Researcher: The starting design is an antibody Fv against a response regulator transcription factor from Deinococcus.

Target: MDGIQTAAEVKRGWPGSGIRVPHATSPLTPRETEVLRLIADGQGNREIAEQLGMSVSTVKLHVQDILVKLRAADRTQAAVQALRRGLL

Starting design: VH: EVQLVESGGGLVQPGGSLRLSCAASGFTISDYFIHWVRQAPGKGLEWVARIRTETGSIRYADSVKGRFTISADTSKNTAYLQMNSLRAEDTAVYYCAKGNRSSLLGGLAVWGQGTLVTVSS VL: DIQMTQSPSSLSASVGDRVTITCRASQDLNASGVNLLAWYQQKPGKAPKLLIYWADRLESGVPSRFSGSGSGTDFTLTISSLQPEDFATYYCQQFRSSLFTFGQGTKVEIK

Predicted structure:
Amino acid sequence: MDGIQTAAEVKRGWPGSGIRVPHATSPLTPRETEVLRLIADGQGNREIAEQLGMSVSTVKLHVQDILVKLRAADRTQAAVQALRRGLL
Amino acid sequence: EVQLVESGGGLVQPGGSLRLSCAASGFTISDYFIHWVRQAPGKGLEWVARIRTETGSIRYADSVKGRFTISADTSKNTAYLQMNSLRAEDTAVYYCAKGNRSSLLGGLAVWGQGTLVTVSS
Amino acid sequence: DIQMTQSPSSLSASVGDRVTITCRASQDLNASGVNLLAWYQQKPGKAPKLLIYWADRLESGVPSRFSGSGSGTDFTLTISSLQPEDFATYYCQQFRSSLFTFGQGTKVEIK
Repeated sequence: MDGIQTAAEVKRGWPGSGIRVPHATSPLTPRETEVLRLIADGQGNREIAEQLGMSVSTVKLHVQDILVKLRAADRTQAAVQALRRGLL
Repeated sequence: EVQLVESGGGLVQPGGSLRLSCAASGFTISDYFIHWVRQAPGKGLEWVARIRTETGSIRYADSVKGRFTISADTSKNTAYLQMNSLRAEDTAVYYCAKGNRSSLLGGLAVWGQGTLVTVSS
Repeated sequence: DIQMTQSPSSLSASVGDRVTITCRASQDLNASGVNLLAWYQQKPGKAPKLLIYWADRLESGVPSRFSGSGSGTDFTLTISSLQPEDFATYYCQQFRSSLFTFGQGTKVEIK
């Protein structure tokens, strides 16, 4: 957890703006990381599907896998956890 | 220094249109959410819209959806609020505000001075 | 939409008083150990100023007499010893939803 930015760093706008590379020890695949980044940017499943060139059903499956991997109750919790841990 | 400056407010008749500008300095607007928040005279704050240009993430409050359009021109480092079909209840001071790279990383830390829009016959 | 209700609508207090303002959300604001709520101060004719984010994190440059607490749906802003510059209107705001909402505001006036 020491690799996760502090609350102050998170509040002032994460210093890694423009960095899209997943953390080396991330439990997420590159595709799952792309999906979760768009969730953190406030996109719904249809918008994610359009942007990534996949079906809405495929997006839903990725979201489900992300929730399982991060042990998160919903997509917002997954996004917050990932931002705090530096996975995005 | 991080700054936002609103302009384009004024008097307009009901049914009219107006475009507000939010000029940013000290940061690149494409890296952050930009929000519009309004305040009717003597009333509280009402969130209006937000944009993240990099990802195309846009959201509107129900009260303005279909009538207002938020946009940005990254070459001018400026966000806009196009307001159409204006109503008397749209009368307010309109603020733009800088959010974070994600809407989940915090509140609205930098605000402009506001620009007054008056919708009256 | 997540509705935000502040209490009281207004209050009168003296310099040095401890002031508390409450905010209730219609839905749980918790996400992965933080609460997605902010507090703002607004003086007449001025833009709002961010005081608190994630319910209890003090924004840089905000005096330590301001603090936030609470979780889930119930939140409190506390001013431990009211100063003359603290007479203002205070707003809570949720950012758990992509559709942000503010409380209706609490005006703190000189007694």

How does the antibody sit?

Modeller: Every structure and outcome here is computed, and nothing is measured. Antibody residues carry H: or L: for heavy or light chain, target residues have no prefix, and numbering runs sequentially along each chain.

The heavy chain covers a helix end and the loop after it. H:Phe33 rests against Asp41, H:Arg52 and H:Arg59 form salt bridges with Asp41 and Glu47 respectively, and H:Ser102 hydrogen-bonds to the Ala40 backbone. Another helix, spanning Thr76 to Arg84, meets H:Leu104, H:Leu105 and CDR-L1, while L:Arg96 pairs with nearby Asp74.

Researcher: Taking each step against the incumbent, the best design so far, what does H:Thr55Ser do?

Modeller: It is expected to leave affinity about the same, so the starting design stays. This CDR-H2 threonine only brushes Leu38, Asp41, Gln43 and Gln51. Serine drops a methyl group, and its backbone hydrogen-bonds to Gln43, without evident benefit.

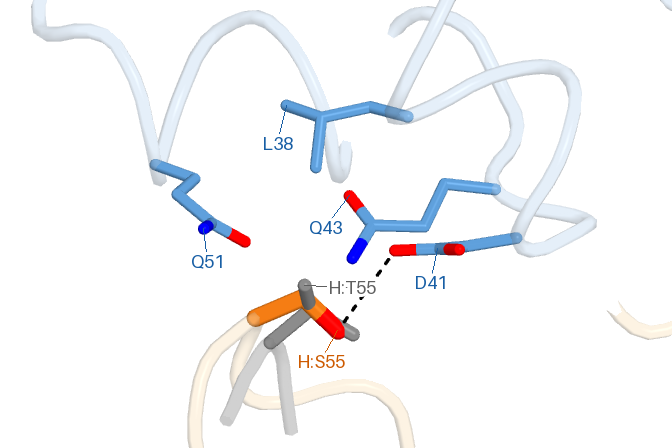
H:Thr55Ser is shown with the old side chain gray, the new one orange, and target residues Leu38, Asp41, Gln43 and Gln51 blue. In every panel, a dashed line is a polar contact in that particular model; the text counts only contacts that most of the models share.

Researcher: What about H:Ser103Ile, in CDR-H3?

Modeller: That substitution is expected to enhance affinity, and it joins the incumbent. Serine grazes Ala40, whereas isoleucine lies against Asp41 and Gly42 and makes a backbone-to-backbone hydrogen bond with Ala40. H:Ser102 and H:Leu104 also close onto Ala40, and H:Leu104 trades Thr76 for Ala79. The branched side chain may help seat the loop against the helix end.

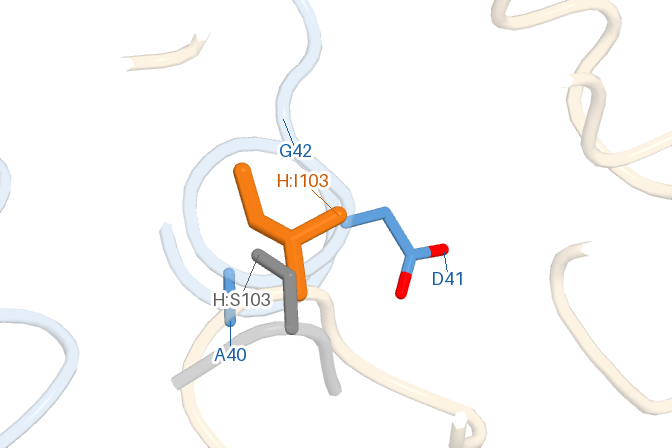
H:Ser103Ile is shown beside target Ala40, Asp41 and Gly42.

Researcher: And L:Ser32Arg, in CDR-L1?

Modeller: It is expected to reduce affinity sharply. Serine nestles against Gln77, Val80 and Gln81, hydrogen-bonding to the Gln77 backbone. Arginine instead bonds to Gln81 and the backbones of Leu70 and Arg71, but the pose shifts and L:Trp54 loses Arg84. Accommodating so long a side chain probably costs more than the new bonds return.

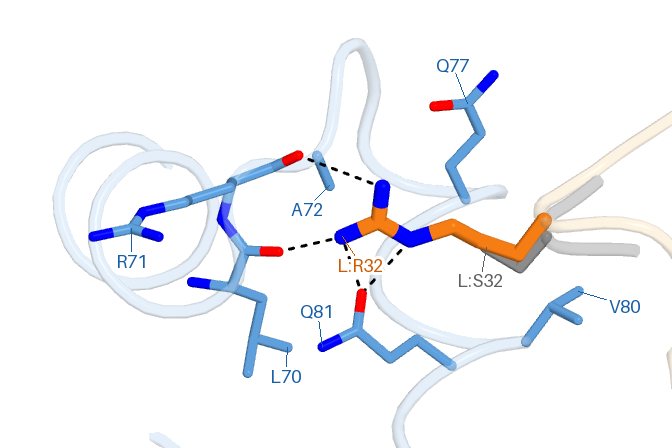
L:Ser32Arg is shown near target Leu70, Arg71, Gln77 and Gln81, with the old binder laid onto the new pose.

Researcher: How does L:Val34Leu fare in the same loop?

Modeller: This step is expected to reduce affinity. Valine touches Arg84, while the longer leucine meets Val80 instead. L:Leu36 loses Val80, L:Ser32 loses its packing against Gln81, and H:Ser102 loosens from Ala40. The extra carbon seems to disturb the neighbours' fit.

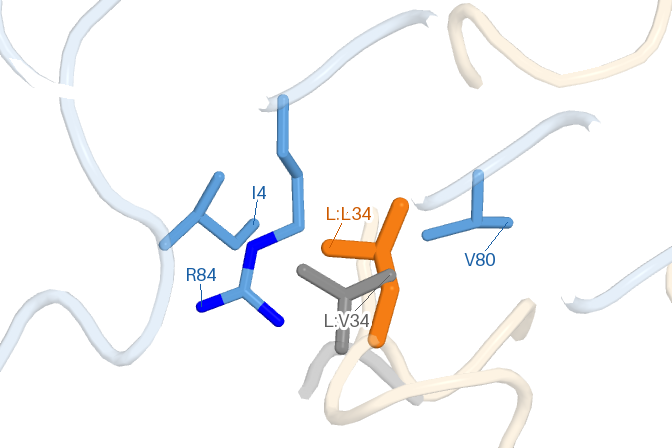
L:Val34Leu appears with target Ile4, Val80 and Arg84.

Researcher: What happens with H:Phe33Arg, in CDR-H1?

Modeller: Reduced affinity is expected. Arginine keeps phenylalanine's contact with Asp41, adding a salt bridge and a hydrogen bond to its backbone. H:Ser57 gains a bond to Glu47, but H:Ser102 loses its packing against Ala40. Since Asp41 already pairs with H:Arg52, another polar partner may not repay the cost of shedding water.

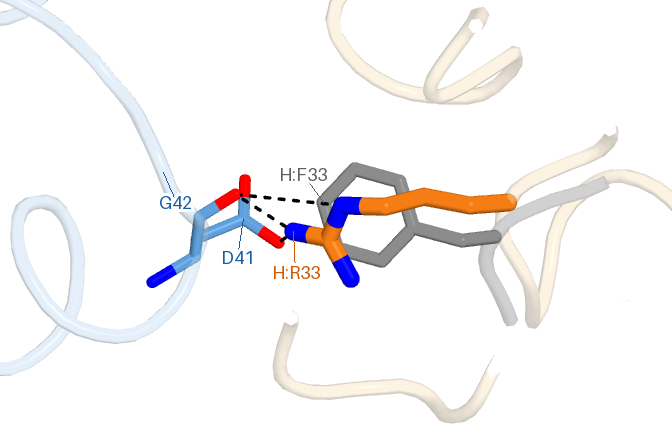
H:Phe33Arg is drawn beside target Asp41 and Gly42.

Researcher: And L:Leu36Met, in CDR-L1?

Modeller: It is expected to reduce affinity greatly. Leucine sits against Val80, but with methionine the complex has no reliable predicted arrangement. Leucine's branched shape may matter, though there are no new contacts to judge from.

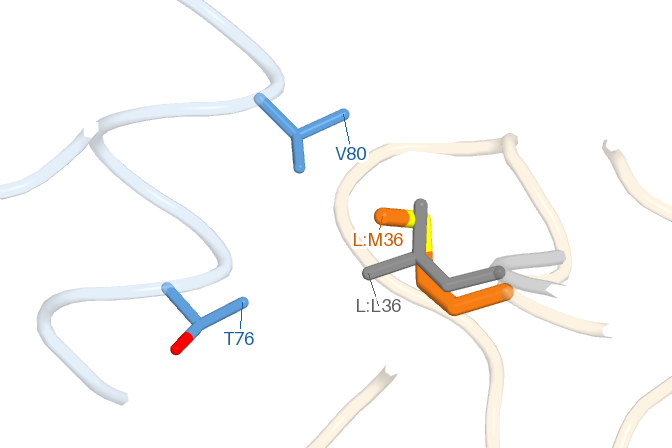
L:Leu36Met is shown with target Thr76 and Val80.

Researcher: What does H:Leu104Ala do in CDR-H3?

Modeller: The substitution is expected to reduce affinity. Leucine spans Ala40, Ala79, Val80 and Leu83, a nonpolar patch across both helices. Alanine reaches only Ala79 and Val80, and H:Ile103 loses Gly42. Despite some new CDR-L1 contacts, the patch is probably left underfilled.

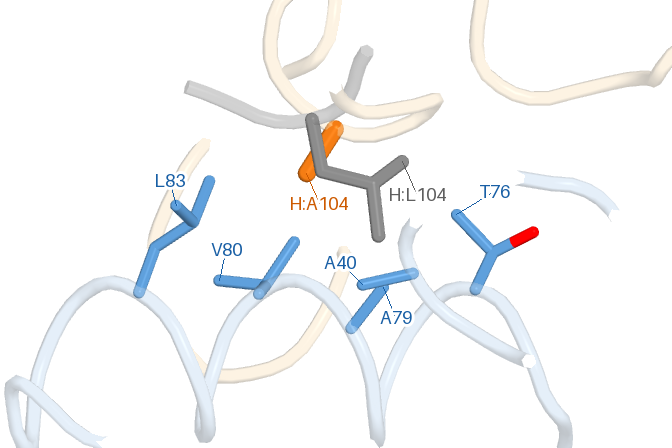
H:Leu104Ala appears among target Ala40, Thr76, Ala79, Val80 and Leu83.

Researcher: And next door, H:Leu105Met?

Modeller: That is expected to reduce affinity too. Either side chain touches Leu83, but with methionine, H:Ser102 and H:Leu104 lose their packing against Ala40, and L:Trp54 parts from Arg84. The less flexible leucine may brace the loop better.

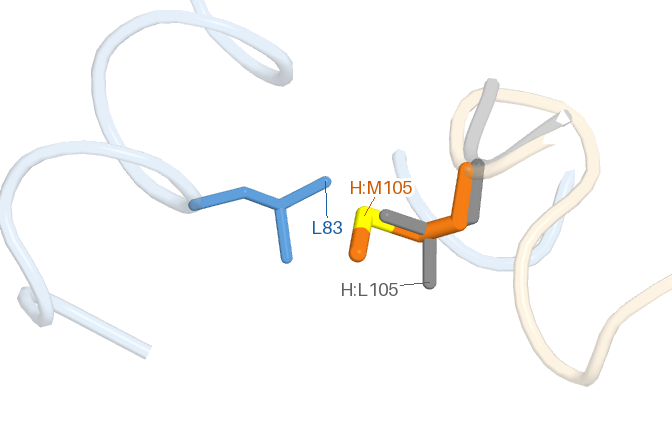
H:Leu105Met is shown by target Leu83, with the old binder laid onto the new pose.

Researcher: What about H:Asn100Gly, earlier in that loop?

Modeller: A reduction in affinity is expected. Neither residue has a steady target contact, yet the pose moves, bringing H:Leu105 against Trp14 and L:Tyr53 against Arg12. Glycine frees the backbone, so the effect may come through the shape of CDR-H3.

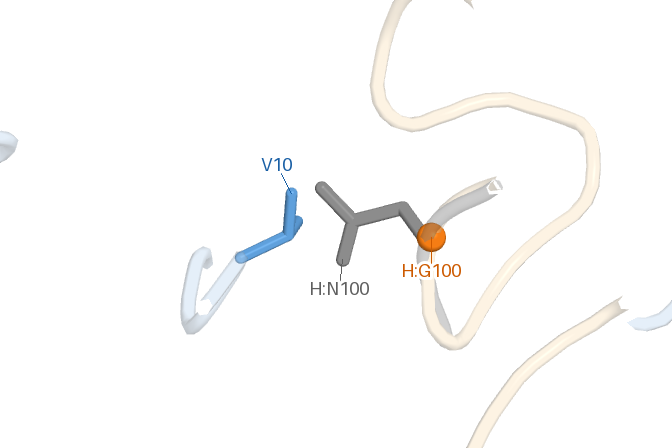
H:Asn100Gly is shown with target Val10, the old binder laid onto the new pose.

Researcher: How does L:Ser32Glu compare with the incumbent?

Modeller: It is expected to reduce affinity severely. Glutamate retains the contacts with Gln77, Val80, Gln81 and Arg84, except serine's hydrogen bond to the Gln77 backbone. Taken with arginine, this suggests that a long side chain of either charge fits poorly against this helix.

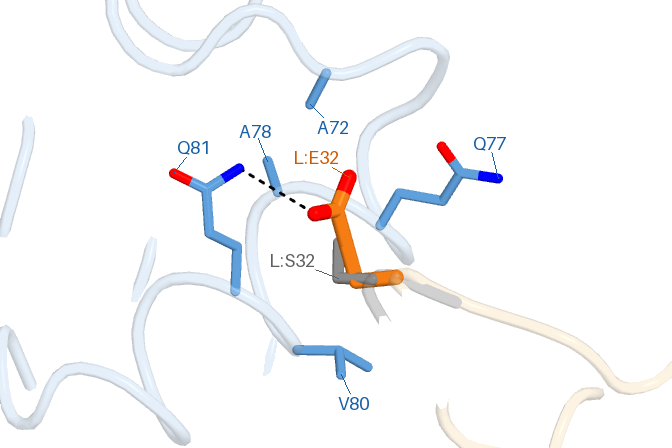
L:Ser32Glu is drawn near target Gln77, Val80 and Gln81.

Researcher: And H:Arg101Lys, in CDR-H3?

Modeller: This step is expected to reduce affinity. Both residues are positively charged and only skim Asp41, so the contacts do not explain the loss.

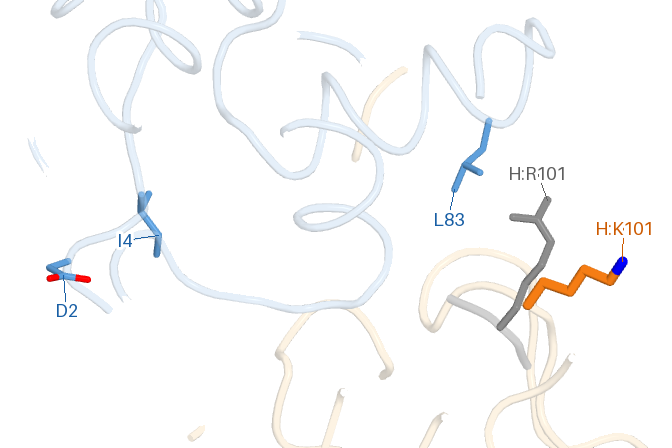
H:Arg101Lys appears with target Asp2, Ile4 and Leu83.

Researcher: What does H:Phe33Tyr do?

Modeller: The added hydroxyl is expected to reduce affinity greatly. Tyrosine still rests against Asp41 and gains a hydrogen bond to its backbone, but packing is lost between H:Ser102 and Ala40 and between L:Trp54 and Arg84. As with arginine, a polar group here seems to gain its bond at the expense of the wider fit.

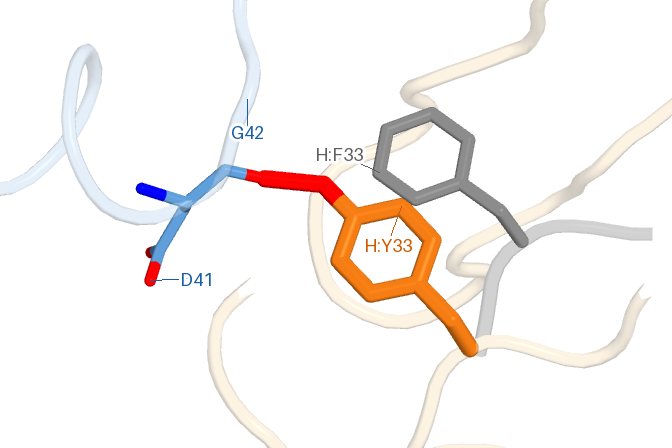
H:Phe33Tyr is shown beside target Asp41 and Gly42.

Researcher: And L:Ser98Arg, in CDR-L3?

Modeller: It is expected to enhance affinity greatly, and the incumbent now carries it alongside H:Ile103. Serine has no lasting target contact, whereas arginine reaches Gly42 in the target's loop. H:Ser57 also comes against Asp41 and hydrogen-bonds to it. No new salt bridge appears, so the benefit may lie in reach and a closer fit around this loop.

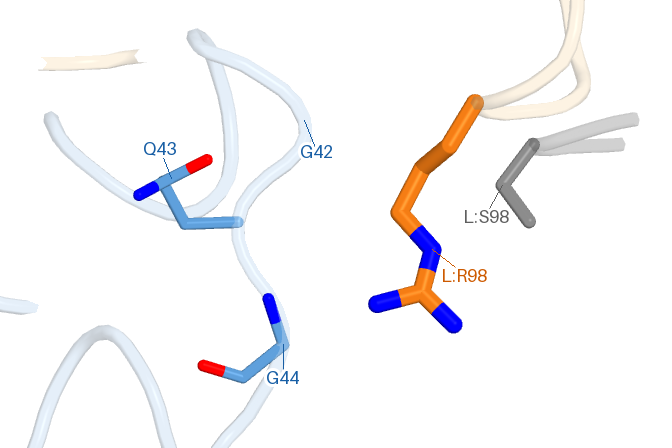
L:Ser98Arg is drawn with target Gly42, Gln43 and Gly44.

Researcher: What about L:Ala31Asn, in CDR-L1?

Modeller: That is expected to reduce affinity steeply. Alanine lies against Gln77 and Val80, while the asparagine variant cannot be placed on the target with confidence. A larger, polar group may not fit there, but that remains an inference.

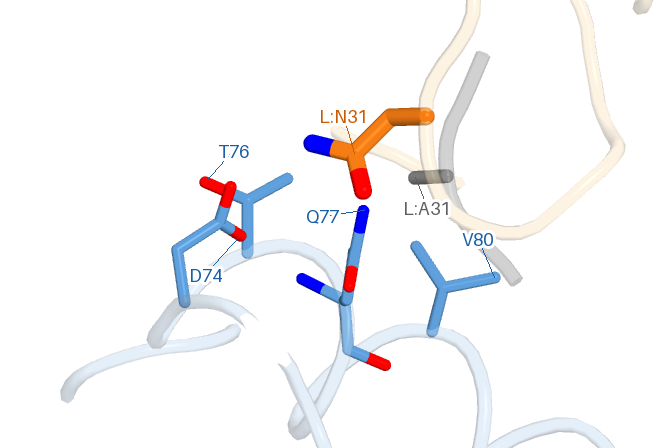
L:Ala31Asn appears near target Asp74, Thr76, Gln77 and Val80.

Researcher: How does H:Leu104Phe fare?

Modeller: Enhanced affinity is expected, and this becomes the incumbent. Phenylalanine touches the same residues that leucine does at this stage: Ala40, Thr76, Ala79, Val80 and Leu83. Elsewhere, H:Thr55 gains contact with Leu38. The larger ring probably fills the patch more completely, which agrees with the loss on shrinking to alanine.

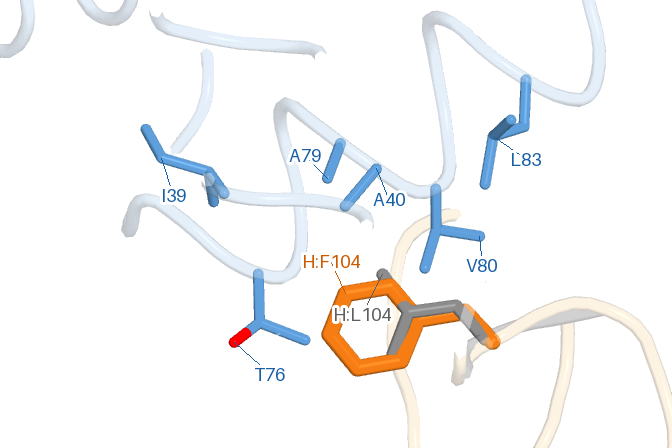
H:Leu104Phe is shown among target Ile39, Ala40, Thr76, Ala79, Val80 and Leu83.

Researcher: And L:Ser32Gly?

Modeller: Affinity is expected to stay about level, so serine remains. Glycine keeps the hydrogen bond from its backbone to Arg84, but gives up the bond to Gln77 and the contacts with Val80 and Gln81, while L:Ala31 gains Thr76. Smallness therefore seems to matter more here than the hydroxyl.

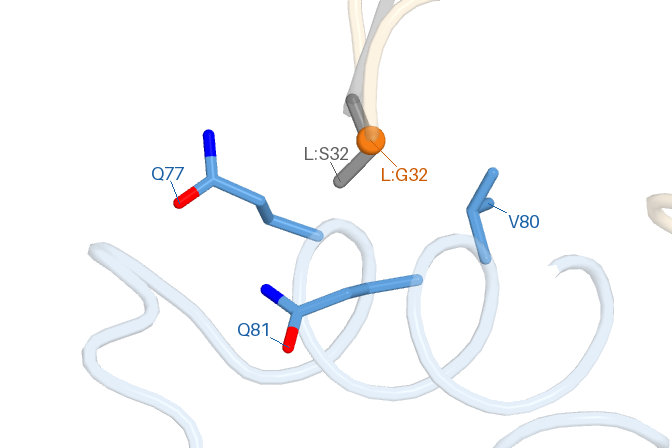
L:Ser32Gly is drawn beside target Gln77, Val80 and Gln81.

Researcher: What does H:Ile58Leu do in CDR-H2?

Modeller: It is expected to make little difference to affinity, and the incumbent stands. Both isomers merely graze Gln43, so their branching probably matters little to the interface.

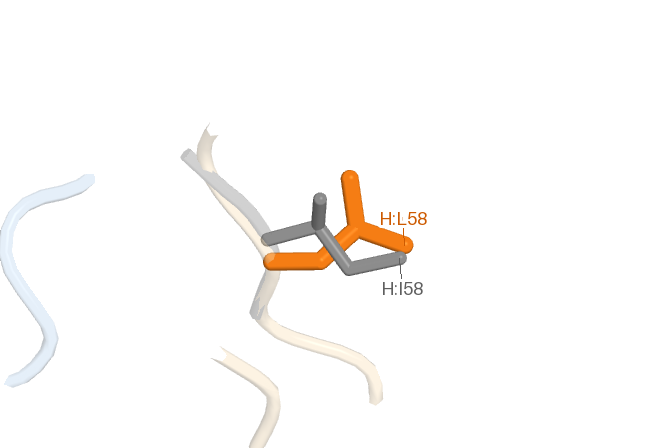
H:Ile58Leu is shown with no target residue close enough to draw.

Researcher: And L:Asn30Gln, in CDR-L1?

Modeller: No appreciable change in affinity is expected, so asparagine stays. Neither amide holds a steady contact with the target, even with glutamine's extra length.

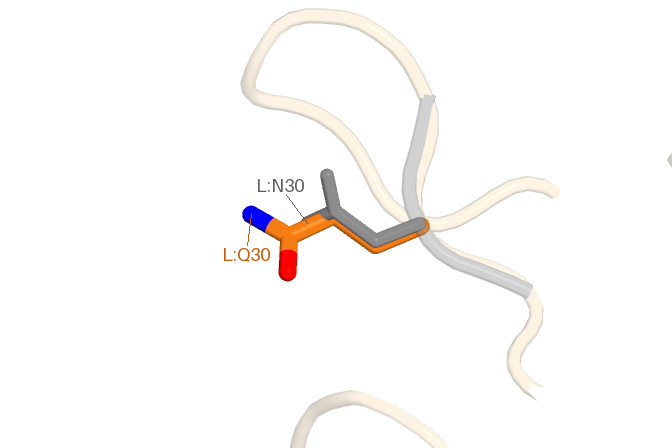
L:Asn30Gln appears without any target residue in drawing range.

Researcher: Which design comes out best overall?

Modeller: The one combining H:Ser103Ile, H:Leu104Phe and L:Ser98Arg. Together they are expected to enhance affinity greatly over the start, and the interface is predicted with confidence.

Final design: VH: EVQLVESGGGLVQPGGSLRLSCAASGFTISDYFIHWVRQAPGKGLEWVARIRTETGSIRYADSVKGRFTISADTSKNTAYLQMNSLRAEDTAVYYCAKGNRSIFLGGLAVWGQGTLVTVSS VL: DIQMTQSPSSLSASVGDRVTITCRASQDLNASGVNLLAWYQQKPGKAPKLLIYWADRLESGVPSRFSGSGSGTDFTLTISSLQPEDFATYYCQQFRSRLFTFGQGTKVEIK

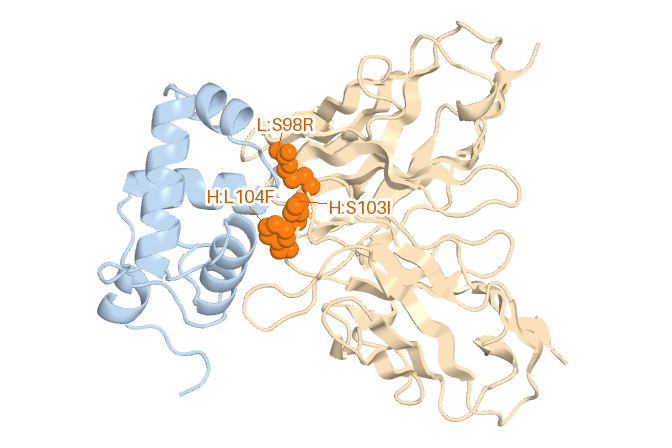
The whole final complex shows the target in pale blue, the binder in pale orange, and side chains that differ from the start as orange spheres.

Researcher: So what does this target want from a binder?

Modeller: The predictions favor a large hydrophobic side chain, H:Phe104, on the patch formed by Ala40, Ala79, Val80 and Leu83, flanked by the branched H:Ile103 and H:Leu105. Around Asp41 and Gly42, they favor the plain ring of H:Phe33 and the long reach of L:Arg98. H:Arg52, H:Arg59 and L:Arg96 supply salt bridges to Asp41, Glu47 and Asp74, though no substitution tests them.

Along the Gln77 to Arg84 face, the predictions favor small residues, L:Ala31 and either L:Ser32 or glycine, with L:Val34 and L:Leu36 retained. They argue against long charged side chains in place of L:Ser32, methionine for L:Leu36 or H:Leu105, and polar replacements for H:Phe33, even when these add hydrogen bonds. They also favor keeping H:Asn100 and H:Arg101: a residue with little target contact is not necessarily free to change.